The starting design was an antibody Fv against a DUF4625 domain-containing protein from Alistipes.

Target sequence: MKKWFLFLIFIACAIPSCELKEVGPEQTTFPVITDEGATIEDGGRVSSVQKVYVQANISNQYGAFYAQVKYDVKWTDKNGVEHTEQKSTNAYYFKATSDTVFYEAIIPAQKAGSTVYWLIVVTNENGLSSVTEAQQYSVYAI

Starting design: VH: QVQLQQSGDDLVKPGASVKLSCKASGYTFTNFSIDWIKQRPGQGLEWIGRIKPKNRNTYYNEIFKGKATLTVDISSSTAYIQLSSLSSEDSAVYFCARSRHQRLGLGYWGQGTSVTVSS VL: DIQMTQSPASLSASVGETVTITCRTSGDVDFFLAWYQQKQGKSPQLLVYNVYTLADGVPSRFSGSGSVTQYTLKISSLQPEDFGNYYCQHIAILTSTFGGGTKVEIK

Predicted structure:
């Protein structure tokens, strides 16, 4: 049996605790990432001139507001010293169906010899975030 | 219901090795990484490393490279940490832990395994 | 790697007091920061993640705040069950680092 509750809209602004917000049947829950992927498989290899396209599929039931790809680029310099640079790129709305919102991002090409570790962060209008497990790829020279 | 059941406590001699286990249940083992954490008596938490069962990628705290080796047995849904060349500094409680689905932070913890290195 | 400096190392407080624990980071950790409570002889329990977000079942008297390199866990109106150790954690993609811990003791 499915029950739907109507929630009153309270907009109270006269007191310091004015934090009431509209609550609808969609619940104030976290975003749900239903699928994610890239133009390269986890553990795969790309060339130093290839961009990597990343997609996030998000349930339309729980909402999303924006998404980002967080990625770390690790490399070893000529002296054998390891470096890590922390980067991010925005994922942008691509399309939606009745069930799913699709976001797409591009990780720029990286220097040969780098390894890229990435994950997706999706944030809804209430500021709640969901994340994927990290994936990785390595970069070879042309 | 996610559970991480760790192996029983060990008393070991200096210079030996020990292998601790963390059996996972209540979820698809290959979908989540397992973290390992050390805590010496009366001391804070120290992150050792992480293993991703799906492809066995490992990530180590630099100070534990050469000391700790993380492995998994996918068929038994079990993660392992092997500690080598044991000394008194290795006497500690060792925890395994896992994140909640799509959340940052370690939401599920094993009960811990105490390792005591004695002469 | 990011270094995490937690302060104070210990504090004493009475039930009903409000206490604040600070975690200072050597670099910008964005919102990849979590807080844990550990009671004597037990496994740690996640309190807060993403700097601000309470984990399920955590009382609202706990709150997280901060940005860039300084982060704070606030415990309003301490209860008897809140005494114990608290740790911050930076959760990088490659690695993770815990702060040194803060022991909260009854006064």
């Amino acid at each position: 049996m499915k029950k739907w509750f109507l929630f009153l809209i309270f907009i109270a602004c006269a007191i310091p605790s004015c934090e009431l917000k509209e609550v609808g049947p969609e619940q104030t829950t976290f975003p749900v990432i239903t699928d994610e992927g890239a133009t390269i498989e986890d553990g795969g290899r790309v060339s130093s001139v290839q961009k990597v396209y990343v997609q996030a599929n998000i349930s339309n039931q729980y909402g999303a507001f924006y998404a980002q790809v967080k990625y770390d680029v690790k490399w070893t310099d000529k002296n054998g010293v390891e470096h890590t640079e922390q980067k991010s790129t925005n994922a942008y709305y691509f399309k939606a169906t009745s069930d799913t919102v699709f976001y797409e991002a591009i990780i720029p090409a990286q220097k040969a010899g780098s390894t890229v570790y990435w994950l997706i962060v999706v944030t809804n209008e209430n500021g709640l975030s969901s994340v994927t497990e990290a994936q990785q790829y390595s970069v070879y020279a042309i | 219901q996610v559970q991480l059941q760790q192996s029983g406590d060990d008393l070991v001699k200096p210079g030996a090795s020990v292998k601790l286990s963390c059996k996972a249940s209540g979820y698809t083992f290959t979908n989540f990484s397992i973290d390992w954490i050390k805590q010496r008596p009366g001391q804070g938490l120290e992150w050792i490393g992480r293993i991703k069962p799906k492809n066995r990628n490992t990530y180590y705290n630099e100070i534990f490279k050469g000391k700790a080796t993380l492995t998994v047995d996918i068929s038994s849904s079990t993660a392992y940490i092997q500690l080598s060349s044991l000394s008194s500094e290795d006497s500690a409680v060792y925890f395994c832990a896992r994140s909640r689905h799509q959340r940052l932070g370690l939401g599920y913890w094993g009960q811990g395994t105490s390792v005591t290195v004695s002469s | 790697d990011i270094q995490m400096t937690q302060s104070p190392a210990s504090l004493s407080a009475s039930v009903g007091e409000t206490v604040t624990i600070t975690c200072r980071t050597s670099g910008d950790v964005d919102f990849f920061l979590a807080w844990y409570q550990q009671k004597q002889g037990k496994s740690p329990q996640l309190l807060v993640y993403n700097v601000y977000t309470l984990a399920d079942g955590v009382p609202s008297r706990f709150s997280g705040s901060g940005s860039v390199t300084q982060y704070t866990l606030k415990i309003s109106s301490l209860q008897p069950e809140d005494f114990g150790n608290y740790y911050c954690q930076h959760i990088a993609i490659l690695t993770s680092t815990f702060g040194g811990g803060t022991k909260v003791e009854i006064k």

Heavy-chain residues are marked H:, light-chain residues L:, and target residues have no prefix; numbering is sequential along each chain. All structures and binding outcomes here were computed, not measured.

The Fv sat across the target's strands and adjoining loops. CDR-H2 reached D42, Y117 and Q136, with a salt bridge from H:K52 to D42, while H:S33 hydrogen-bonded to E133. CDR-H3 lay against F30, I33, S130 and V131. CDR-L1 and CDR-L3 covered the strands around K70, which formed a salt bridge with L:D30. Each mutant was made from, and compared with, the best design so far, called the template.

## Mutant 1: L:F32L

L:F32, in CDR-L1, rested against K70 and V121. The L:F32L variant was predicted to bind far worse. No reliable pose emerged, but leucine probably could not replace the broad ring against the valine and the lysine's hydrocarbon stem.

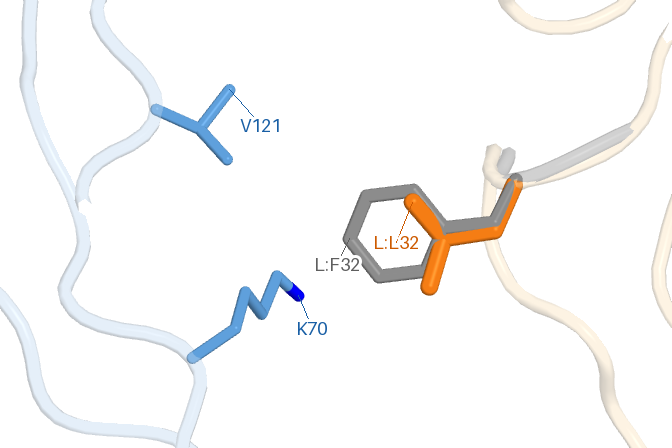
L:F32L overlaid on the template pose near K70 and V121, with the old side chain gray, the new one orange and target residues blue. Each close-up shows one of several predicted models, with close polar atoms joined by dashes; the text counts only contacts that most of the models share.

## Mutant 2: H:Q102G

In CDR-H3, H:Q102 contacted I33 and S130, hydrogen-bonded to the I33 backbone, and made a backbone-to-backbone hydrogen bond with V131. With H:Q102G, the binder was expected to bind much less readily. Its placement was uncertain; losing the side chain plausibly removed an anchor and loosened the loop.

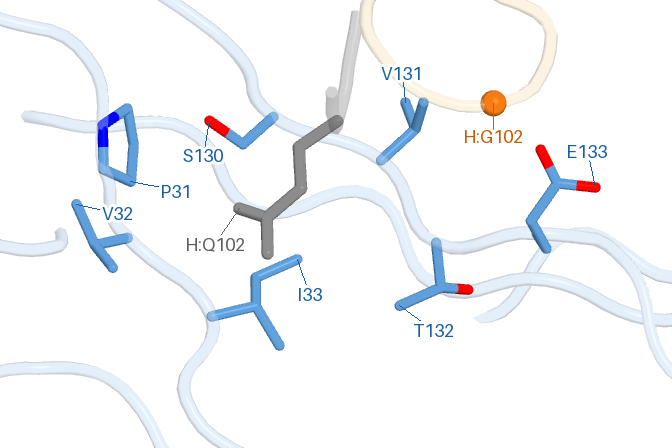
H:Q102G overlaid on the template pose near I33, S130 and V131.

## Mutant 3: L:F31V

L:F31, in CDR-L1, also leaned on K70 and V121. Once L:F31V was made, the modelled grip was far looser than the template's. The model settled on no dependable pose. Valine may have been too short to cover this patch.

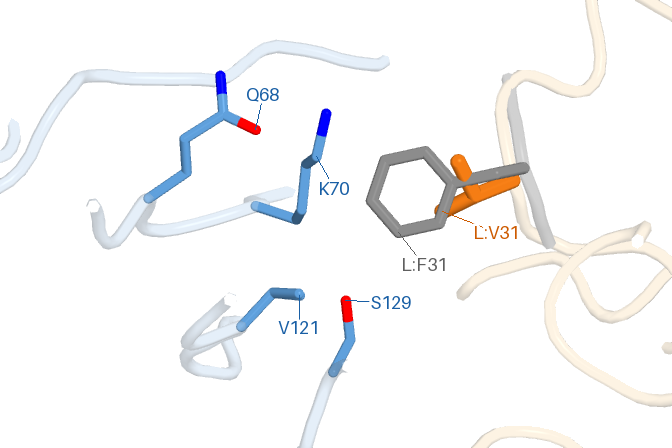
L:F31V overlaid on the template pose near K70 and V121.

## Mutant 4: H:Q102W

H:Q102W put a large ring in place of the glutamine lying against I33 and S130. This mutant was predicted to stick far worse than the template. No convincing pose was found, suggesting that bulk could not substitute for a slender, hydrogen-bonding amide.

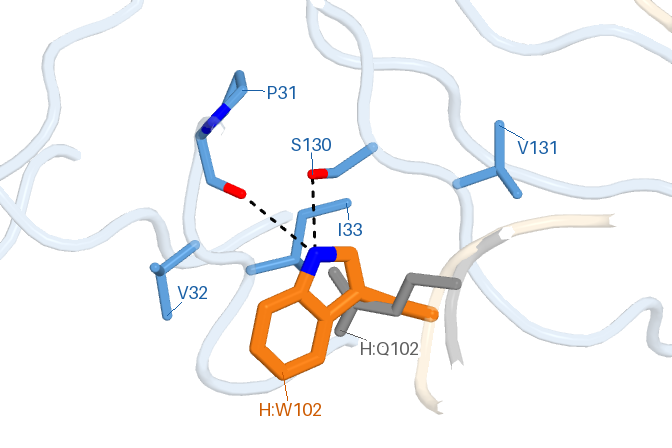
H:Q102W near I33, S130 and V131.

## Mutant 5: H:N57Y

H:N57, in CDR-H2, hydrogen-bonded to Q136. The H:N57Y variant was predicted to bind better and became the template. Tyrosine traded that bond for packing against Q136 and G43. Glycine leaves its backbone exposed, which probably offered the ring a flat resting place.

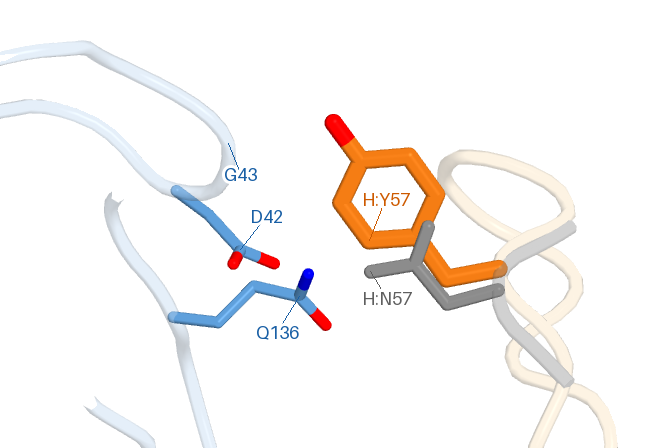
H:N57Y near D42, G43 and Q136.

## Mutant 6: H:Q102G

H:Q102G was tried on the new template, again removing the side chain that met I33 and S130. Predicted binding fell steeply. Glycine kept the backbone bond to V131, and H:S33 gained a backbone bond to E133, but these apparently could not make up for the missing side chain.

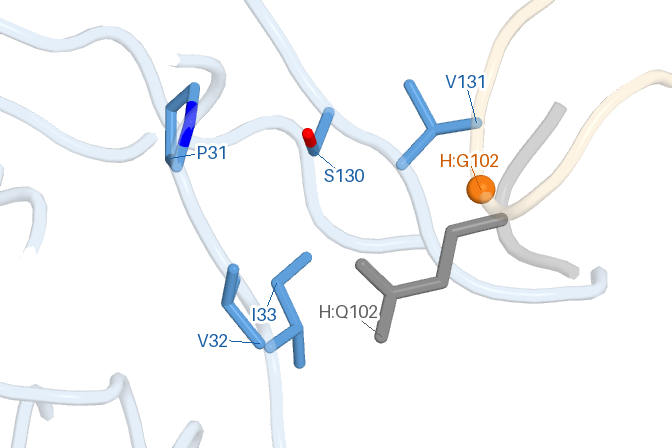
H:Q102G near I33, S130 and V131.

## Mutant 7: H:Y57P

H:Y57 lay against G43 and Q136. After H:Y57P, the binder was expected to grip more loosely than the template. Proline retained Q136 but lost G43, while L:L94 picked up D72. The ring's reach probably mattered, and proline may also have strained CDR-H2.

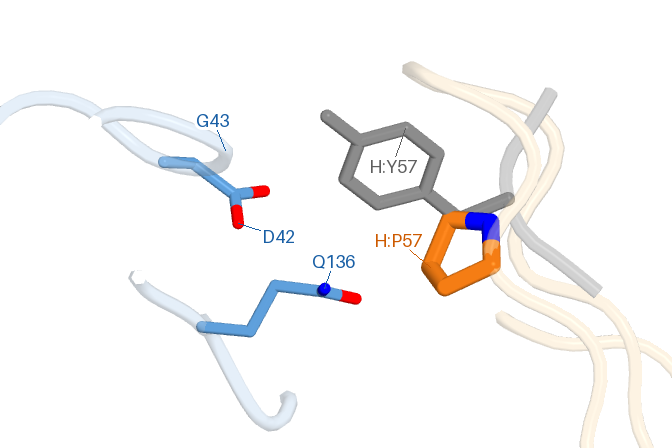
H:Y57P near D42, G43 and Q136.

## Mutant 8: H:L104V

H:L104, in CDR-H3, contacted V131. The binder bearing H:L104V was predicted to stick about as well as the template, which was retained. Valine still met V131, so a smaller hydrophobe seemed sufficient. Elsewhere, H:Q102 packed against V131 and L:F31 and L:N50 reached S129, while L:F32 lost V121.

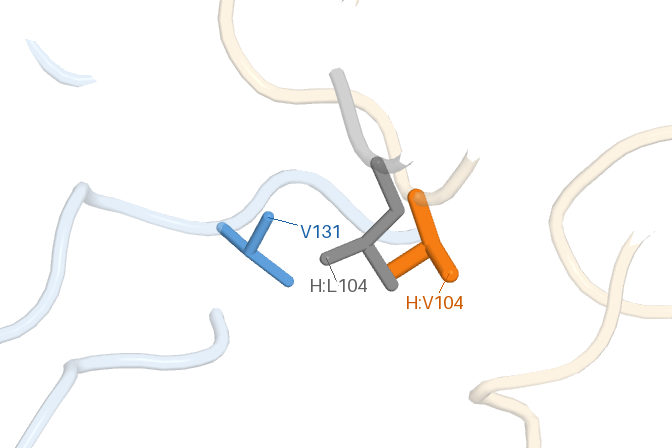
H:L104V beside V131.

## Mutant 9: H:R103Q

H:R103, in CDR-H3, lay against F30 and hydrogen-bonded to S130. The H:R103Q variant showed better computed binding and became the template. Glutamine only grazed V131, although H:S33 added a backbone bond to E133 and L:F31 made contact with K70. The contacts did not clearly explain the gain; shedding a charge with no acidic partner may have helped.

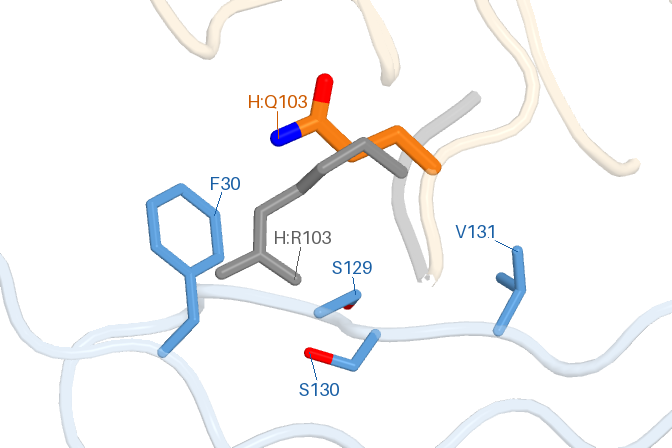
H:R103Q near F30, S129, S130 and V131.

## Mutant 10: H:R100L and L:Y49I

H:R100, in CDR-H3, had no lasting target contact, while the framework residue L:Y49 touched F30. With H:R100L and L:Y49I, the binder was predicted to bind more readily, and both were carried forward.

H:L100 stayed off the target and L:I49 kept F30. H:Q103 now met F30 and hydrogen-bonded to the S129 backbone, while H:Q102 lost S130 and L:F31 lost K70 and V121. CDR-H3 may have settled more favorably, but neither mutation could be credited separately.

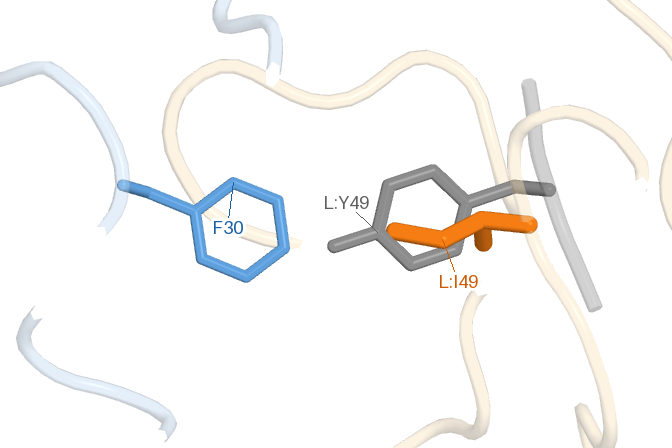
L:Y49I beside F30.

## Mutant 11: L:I49T and L:I93T

L:I49 touched F30, and L:I93, in CDR-L3, nestled among K70, Y71, D72, Y117 and L119. Once L:I49T and L:I93T were made, the modelled grip was far looser. L:T49 let go of F30. L:T93 kept K70 and L119 and hydrogen-bonded to D72, but lost Y71 and Y117. Reduced hydrophobic packing at either site, or both, was the likely cause.

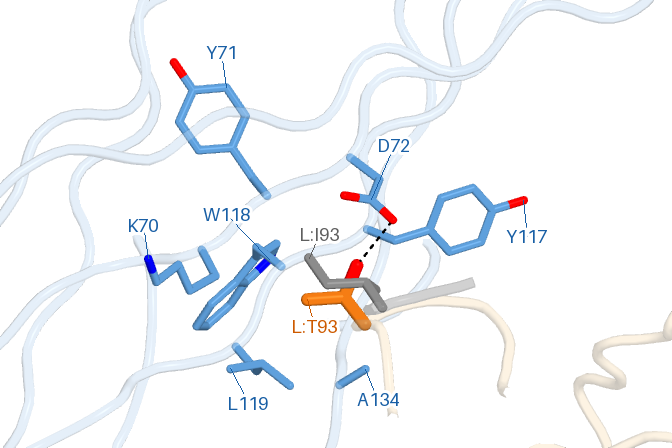
L:I93T near K70, Y71, D72, Y117 and L119.

## Mutant 12: H:Q102G and L:T53V

H:Q102 held I33 and the V131 backbone, while L:T53, in CDR-L2, touched F30. The binder bearing H:Q102G and L:T53V was predicted to stick worse than the template. Glycine preserved only the V131 bond; valine kept F30 and added L128. Earlier mutants pointed to glycine as the liability, leaving valine's own effect unknown.

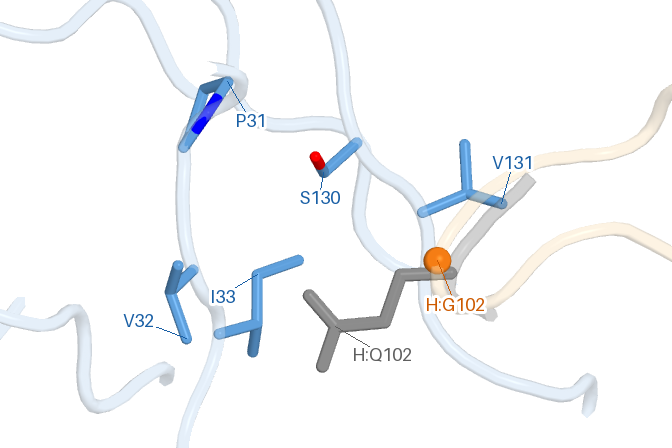
H:Q102G near I33, S130 and V131.

## Mutant 13: H:Y59L

H:Y59, in CDR-H2, rested on Y117 and hydrogen-bonded to Q136. The H:Y59L variant was predicted to bind about as well, so the template stood. Leucine lost the bond and merely brushed Y117, suggesting that these contacts contributed little.

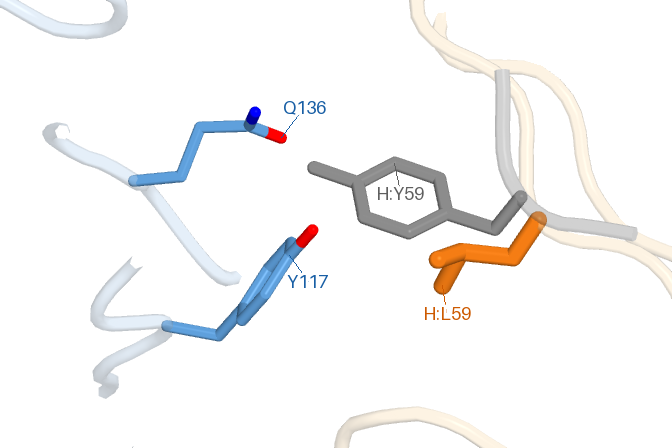
H:Y59L near Y117 and Q136.

## Mutant 14: L:Y52M

L:Y52, in CDR-L2, made no persistent target contact. With L:Y52M, expected binding was much as before, and the template was kept. Methionine also stayed unengaged, which probably explained the tolerance, although L:F32 gained contact with V131.

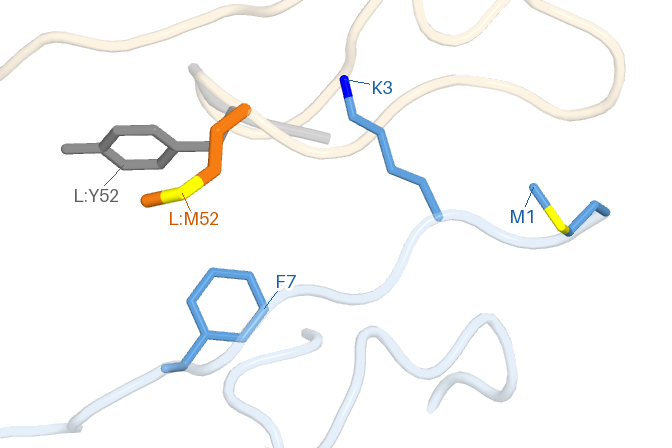
L:Y52M with target residues M1, K3 and F7.

## Mutant 15: H:Q102V and L:D56T

H:Q102 engaged I33 and V131, whereas L:D56, in CDR-L2, had no stable partner on the target. After H:Q102V and L:D56T, the predicted grip was far looser than the template's. The pose shifted: valine kept the V131 backbone bond and touched S130 but lost I33, while threonine skimmed G24, P25 and Q27. Losing the amide probably hurt, though the pairing prevented firm attribution.

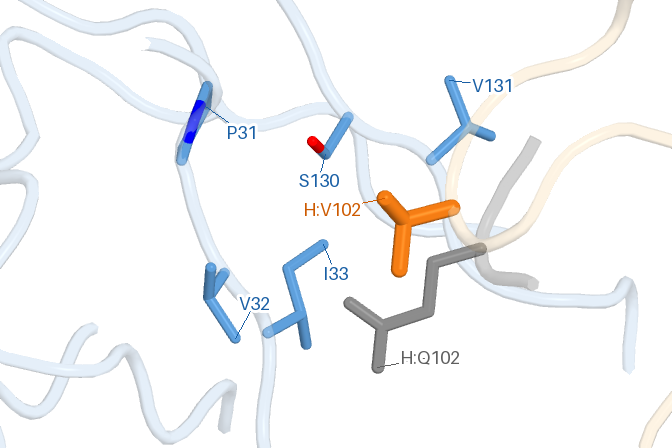
H:Q102V near I33, S130 and V131.

## The final design

The best design was mutant 10, carrying H:N57Y, H:R100L, H:R103Q and L:Y49I. It was predicted to bind far better than the start, with a confidently modelled interface.

Final design: VH: QVQLQQSGDDLVKPGASVKLSCKASGYTFTNFSIDWIKQRPGQGLEWIGRIKPKNRYTYYNEIFKGKATLTVDISSSTAYIQLSSLSSEDSAVYFCARSLHQQLGLGYWGQGTSVTVSS VL: DIQMTQSPASLSASVGETVTITCRTSGDVDFFLAWYQQKQGKSPQLLVINVYTLADGVPSRFSGSGSVTQYTLKISSLQPEDFGNYYCQHIAILTSTFGGGTKVEIK

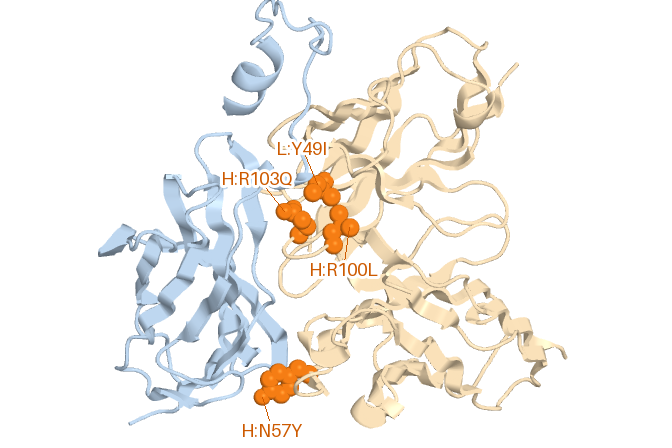
The final complex, with the target pale blue, the binder pale orange and side chains that differed from the start as orange spheres.

## What the target wanted

The predictions favored glutamine at H:102, bonding to the I33 backbone; every mutant replacing it fared worse. They preferred tyrosine at H:57, against G43 and Q136, and glutamine over arginine at H:103. Phenylalanines at L:31 and L:32 beat the smaller residues tried on the starting design, although L:F31 later lost its contacts.

Hydrophobic packing from L:49 onto F30 and from L:93 around Y117 and L119 also appeared favored, though these were mutated only in pairs, as was H:100. The salt bridges from H:K52 to D42 and L:D30 to K70 persisted but went untested. H:59, H:104 and L:52 each tolerated the one substitution tried.

The predictions argued against glycine or tryptophan at H:102, proline at H:57, shrinking the CDR-L1 rings, and placing threonine at both L:49 and L:93.